# Swapping side chains on a minibinder for a GNAT acetyltransferase

The target is a GNAT family N-acetyltransferase from Actinomycetes, or possibly one domain of it. Its site centres on two strands and the glycine-rich turn between them, with aromatic and mostly acidic side chains nearby.

Target sequence: MAYDLRAVIADGELLRGVVAELAAARLASIGQGLSLMPVTDELFDSVADGGGVGTLGFWGLPGGFEENLAAWSADGPVAYVEAEYFGGVGEQRAAVWNGGRIVLGPLHVEEGEPFPSGGSPISQALRRLGVVASAGEDEFAAVGLDRHRHSEAWIA

Starting binder, a helical protein of 85 residues: MELTPLEKYKAIQHEKLRVYMRKFLEKLVKAIKNGEDTEKEEFLKPFPPVHRKEVIEVAEDAKQYLAEGKDPIEELMKILDKELN

Modelled complex:
Amino acid sequence: MAYDLRAVIADGELLRGVVAELAAARLASIGQGLSLMPVTDELFDSVADGGGVGTLGFWGLPGGFEENLAAWSADGPVAYVEAEYFGGVGEQRAAVWNGGRIVLGPLHVEEGEPFPSGGSPISQALRRLGVVASAGEDEFAAVGLDRHRHSEAWIA
Amino acid sequence: MELTPLEKYKAIQHEKLRVYMRKFLEKLVKAIKNGEDTEKEEFLKPFPPVHRKEVIEVAEDAKQYLAEGKDPIEELMKILDKELN
């Protein structure tokens, strides 16, 4: 019933390079050549430099981590996404960096807000990463983000 | 004994979700009592497609709690609290 996600999503090759230098980081493969690096409590504690307050409106972004996301995006687009839902009720946020700059977002859809015509924040981020969805599904489903319901389950 | 920054953010987000869920459940129970079809497009349209199955399941659980003479809001909020802990 609950769904929580806090993760970096990018090309699998890009993220393999990232995690080779971050001992607390782990990867899971998702669809279409992308990988997911969950921001587990262990990763958060290892990279946070004082608290994840408010630079982009994310609720769980470790302090200073946006600089890492920007730096990693020199090699291609890098998304950071947050979702918290229970019984289909909740909110999500997303942003994408490329070339050291934000190229999408930060986007936020709160409970009770309609999705934009271009889709949810996470779907838009995945599309920016090159995800193609079939008719009747969104990009979230197309890469199998429903395969696990909690961020740490991806690497268990 | 102070909460870490991560614990503080989780607590804030969990409280927002509790507020959102209670408001949703109040609307859902009202719709059920009014005889609305909670599986129709117009009811499900506000929800992300990936979560619409769960909305249907929550609505079925609420109907069952009502049939058992229980308060569906209180029962479903207990489940949320358990999953957040």

The structures, like every verdict on whether a swap strengthens, weakens or maintains binding, come from computation rather than measurement. Each mutant is compared with its parent, the best design so far.

1. E54D scores far above the starting binder and becomes the parent. Either acid at this helix 3 position rests against target G87 and forms a salt bridge with target R149. Aspartate may hold that pairing with less flexibility, but the unchanged partners do not explain so large a gain.

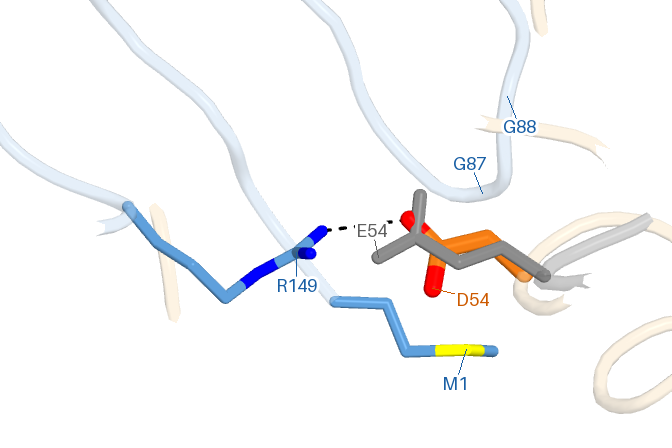
E54D beside target G87 and R149, with the old side chain gray, the new one orange and target residues blue. In every panel, a dashed line is a polar contact in that particular model; the discussion ignores those that don't recur across predictions.

2. V58W is predicted to destabilize the complex severely and is dropped. The helix 3 valine touches target M1 and G87, whereas tryptophan exchanges M1 for target F86. Helix 1 also loses contacts, suggesting that the bulky ring shifts the whole binder.

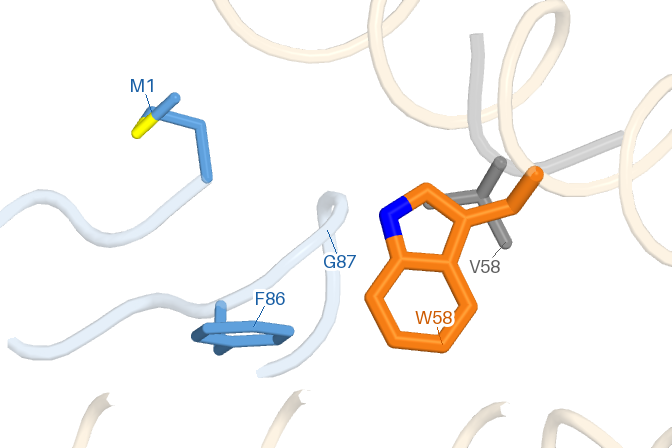
V58W with target M1, F86 and G87.

3. With Y9F+K10R+F24M+E83R, computed binding goes down, so the parent stays. On helix 1, positions 9 and 24 keep their partners, target W59 and V89, but R10 lies against W59 and gives up the salt bridge to target D41. On helix 4, R83 loses the hydrogen bonds to the backbone of target M1 and A2. Either polar loss could contribute.

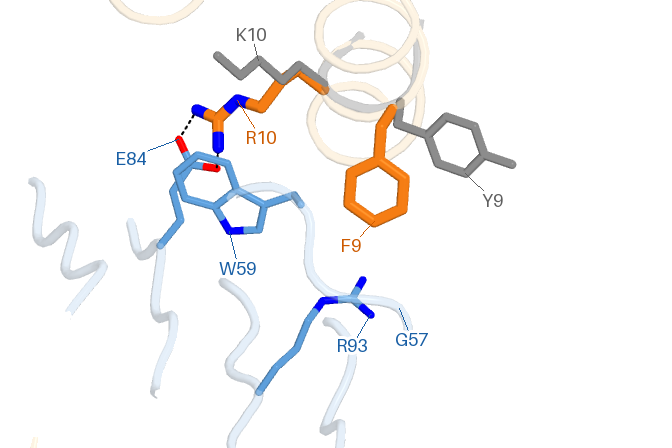
Y9F and K10R near target W59, E84 and R93, with the old binder superimposed on the new pose.

4. L17F+Y20N+F47Y+L80A scores far below the parent and is set aside. Binder Y20 on helix 1 lies across target G90, E91, E110 and E111, hydrogen bonding to E91 and E110; asparagine retains only E111. Binder F17 trades target E84 for F86, loop residue Y47 meets target G88, and A80 offers target F86 less surface. The blame cannot be assigned to any one swap.

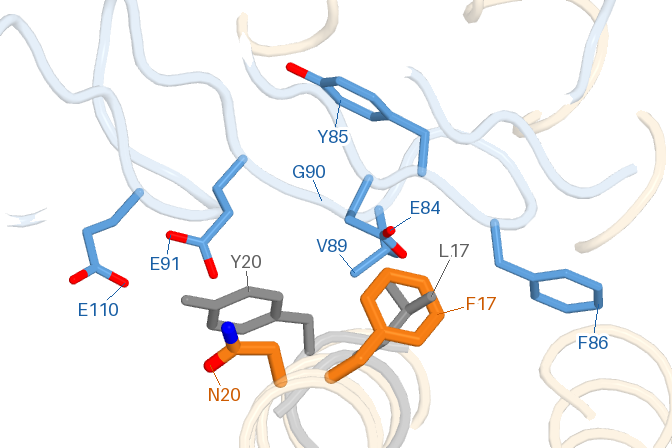
Y20N and L17F around target Y85, F86, E91 and E110.

5. V50E is predicted to boost binding greatly and is carried forward. The loop valine sits against target F140 and D146. Glutamate keeps F140 and adds hydrogen bonds to target Q92 and S120, which apparently outweigh the nearby negative charge of target D138.

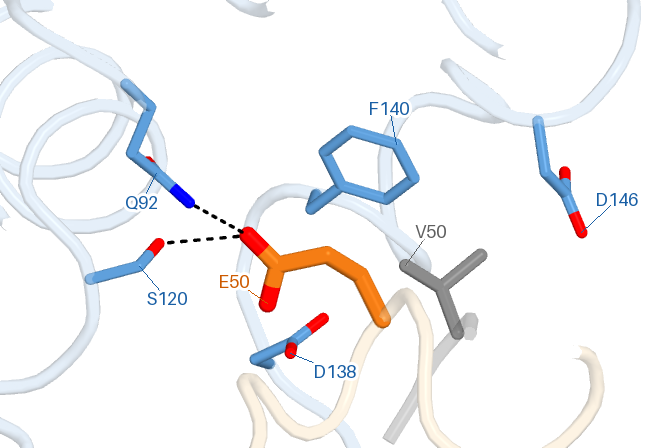
V50E among target Q92, S120, D138, F140 and D146.

6. For L6E+K10L+P49I+H51F, computed binding goes down sharply, and none is kept. On helix 1, E6 brings an acid close to target D41 and D45 while L10 removes the salt bridge to D41, a plausible electrostatic penalty. In the loop, I49 loses proline's contact with target F115. Binder F51 keeps target Y3 and Y85 and adds F140, but lacks histidine's polar nitrogens.

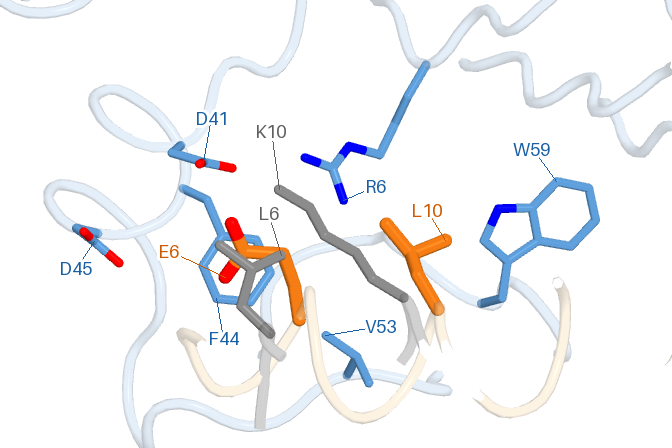
L6E and K10L near target D41, F44, D45 and W59.

7. E50Q scores below the parent, so glutamate remains. Glutamine still touches target F140, but the hydrogen bonds to target Q92 and S120 disappear. Since the two side chains are similar in size, the carboxylate itself seems to matter.

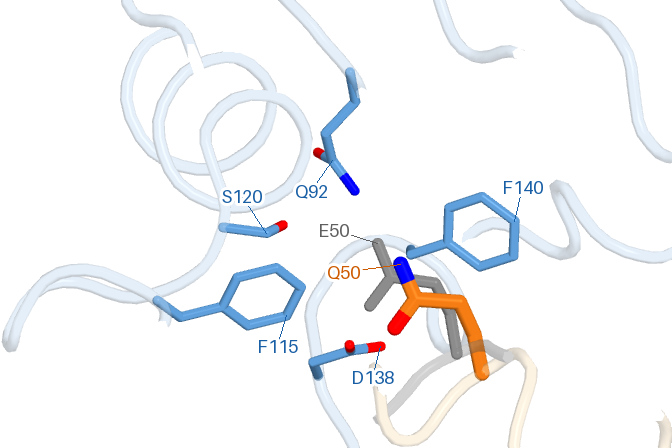
E50Q with target Q92, S120, D138 and F140.

8. L17Y is predicted to diminish binding greatly and is rejected. Leucine nestles against target E84 and Y85. Tyrosine hydrogen bonds to target E91 and the E84 backbone, but leaves Y85, while binder Y20 loses its hold on E91. The new bonds probably cannot repay the disturbed packing.

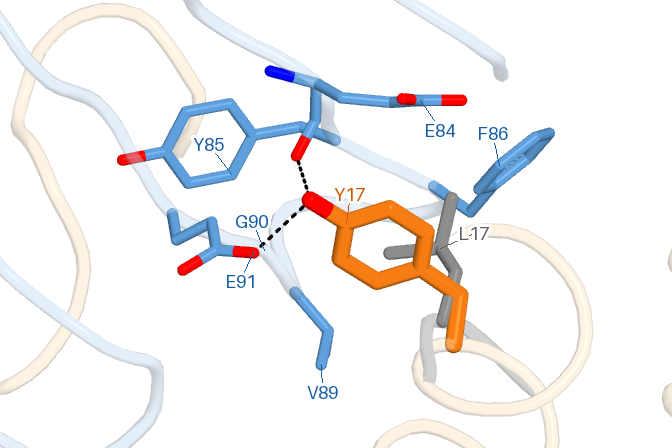
L17Y beside target E84, Y85, G90 and E91.

9. H51A sends computed binding far down, and the parent stands. The histidine ring lies against target Y3 and Y85, while alanine reaches only target G88. Removing the ring likely leaves a gap beside the two tyrosines.

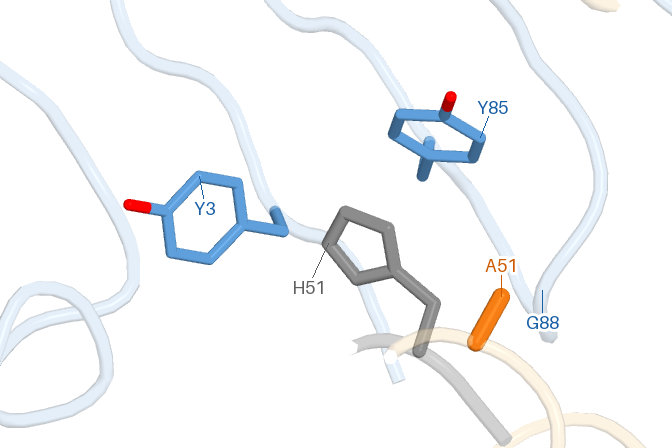
H51A with target Y3, Y85 and G88.

10. E83M is predicted to destabilize the complex and is not retained. Methionine touches target A2 and F86 but cannot reproduce glutamate's hydrogen bonds to the target's N-terminal backbone. Binder Q13 gains hydrogen bonds elsewhere, apparently without making up the loss.

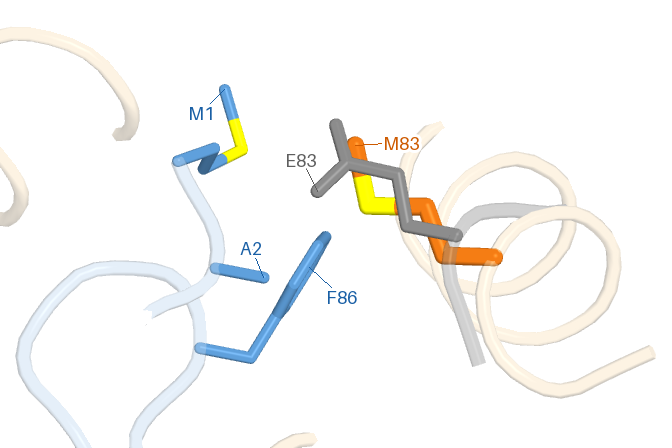
E83M beside target M1, A2 and F86.

11. L80A, this time alone, scores far below the parent and is discarded. Both side chains reach target F86 from helix 4, but a methyl group presumably covers too little of the ring. This swap may therefore have contributed to the drop in mutant 4.

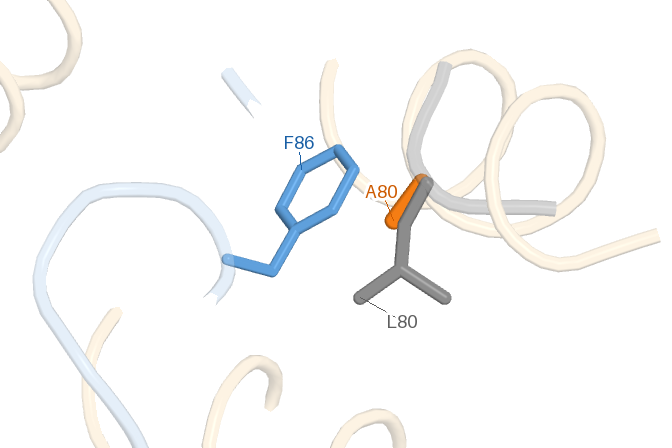
L80A facing target F86.

12. P48A+I79M leaves computed binding about level, and the parent is unchanged. Binder A48 preserves the loop's contacts with target Y85 and F115, while M79 on helix 4 keeps target F86 and adds M1. Both swaps look tolerable, although opposing effects could cancel.

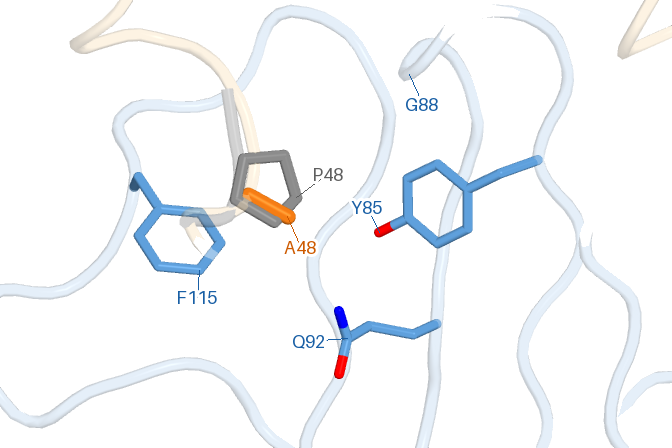
P48A near target Y85 and F115.

13. With Y9E+E57Q, computed binding goes up, giving a new parent. Position 9 gives up target R6 and G60, stays against target W59 and picks up V53. On helix 3, Q57 touches target M1 as glutamate did. The pair moves a negative charge between helices, but the contacts offer no clear reason for the gain.

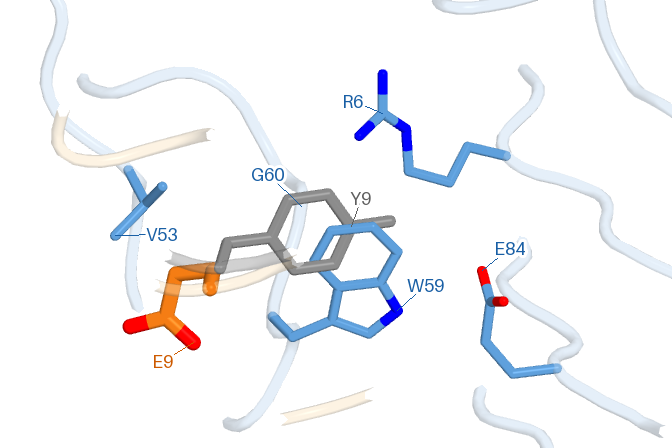
Y9E among target R6, V53, W59 and G60.

14. Y20R+M21F+D61I+L80M is predicted to stabilize the complex, and all four are carried forward. Binder R20 forms salt bridges with target E91 and E110, a natural match for this acidic patch. Binder F21 lets go of target V89 but joins M80 and the newly engaged binder L84 around target F86. I61 on helix 3 has no consistent partner. Charge pairing and hydrophobic packing may both help, though neither is tested alone.

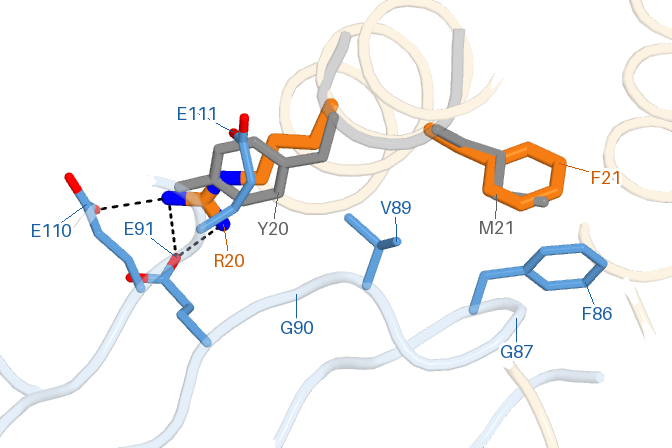
Y20R and M21F with target F86, V89, E91 and E110.

15. L6W+M80Y scores about even with the parent and is not adopted. Where leucine touches target D41 and F44, tryptophan spreads over target R6, F44, V53, W59 and G60 and hydrogen bonds to D41. Binder Y80 stays on target F86. Binder P5 and K10 lose contacts, perhaps offsetting the larger footprint.

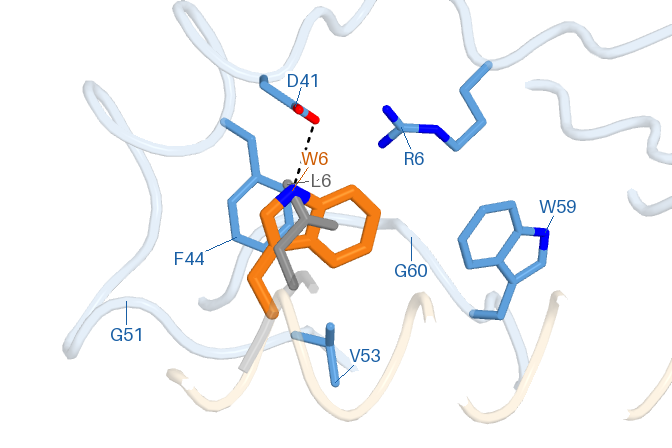
L6W among target R6, D41, F44, V53 and W59.

16. H51S is predicted to diminish binding, so histidine stays. Serine keeps target Y85 and G88 and hydrogen bonds to the G88 backbone, but loses target Y3. As with alanine, a small side chain seems unable to span both tyrosines.

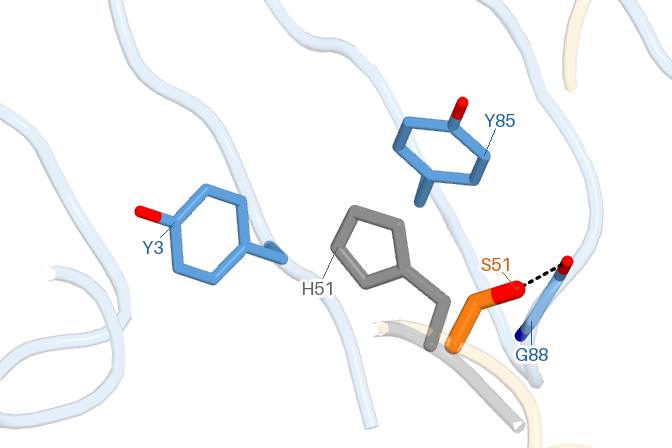
H51S beside target Y3, Y85 and G88.

The best design is mutant 14, which scores far above the start and has a confidently predicted interface. It carries Y9E+Y20R+M21F+V50E+E54D+E57Q+D61I+L80M.

Final sequence: MELTPLEKEKAIQHEKLRVRFRKFLEKLVKAIKNGEDTEKEEFLKPFPPEHRKDVIQVAEIAKQYLAEGKDPIEELMKIMDKELN

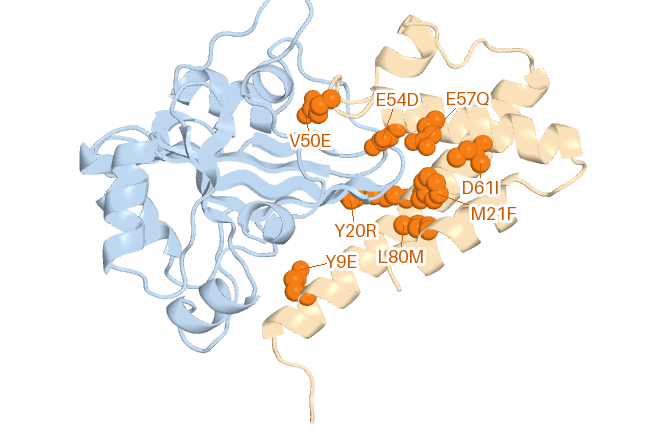
The whole final complex, with the target pale blue, the binder pale orange and side chains that differ from the start as orange spheres.

The predictions favor a binder that packs snugly around target Y85, F86 and the adjoining turn. That means leucine at binder position 17, a sizeable hydrophobic residue at 80, compact valine at 58, and histidine at 51 against target Y3 and Y85. Around this core they favor well-placed acids: binder E50 for target Q92 and S120, binder D54 for target R149, and binder E83 for the target's N-terminal backbone. Binder R20 facing target E91 and E110, and binder K10 facing target D41, also look suitable, though that evidence comes only from combined swaps.

The changes to avoid, by these predictions, are large rings at binder positions 17 and 58, small residues at 51 and 80, and loss of the carboxylate at 50 or 83. Extra contacts alone do not guarantee better computed binding, especially when neighbouring residues lose theirs.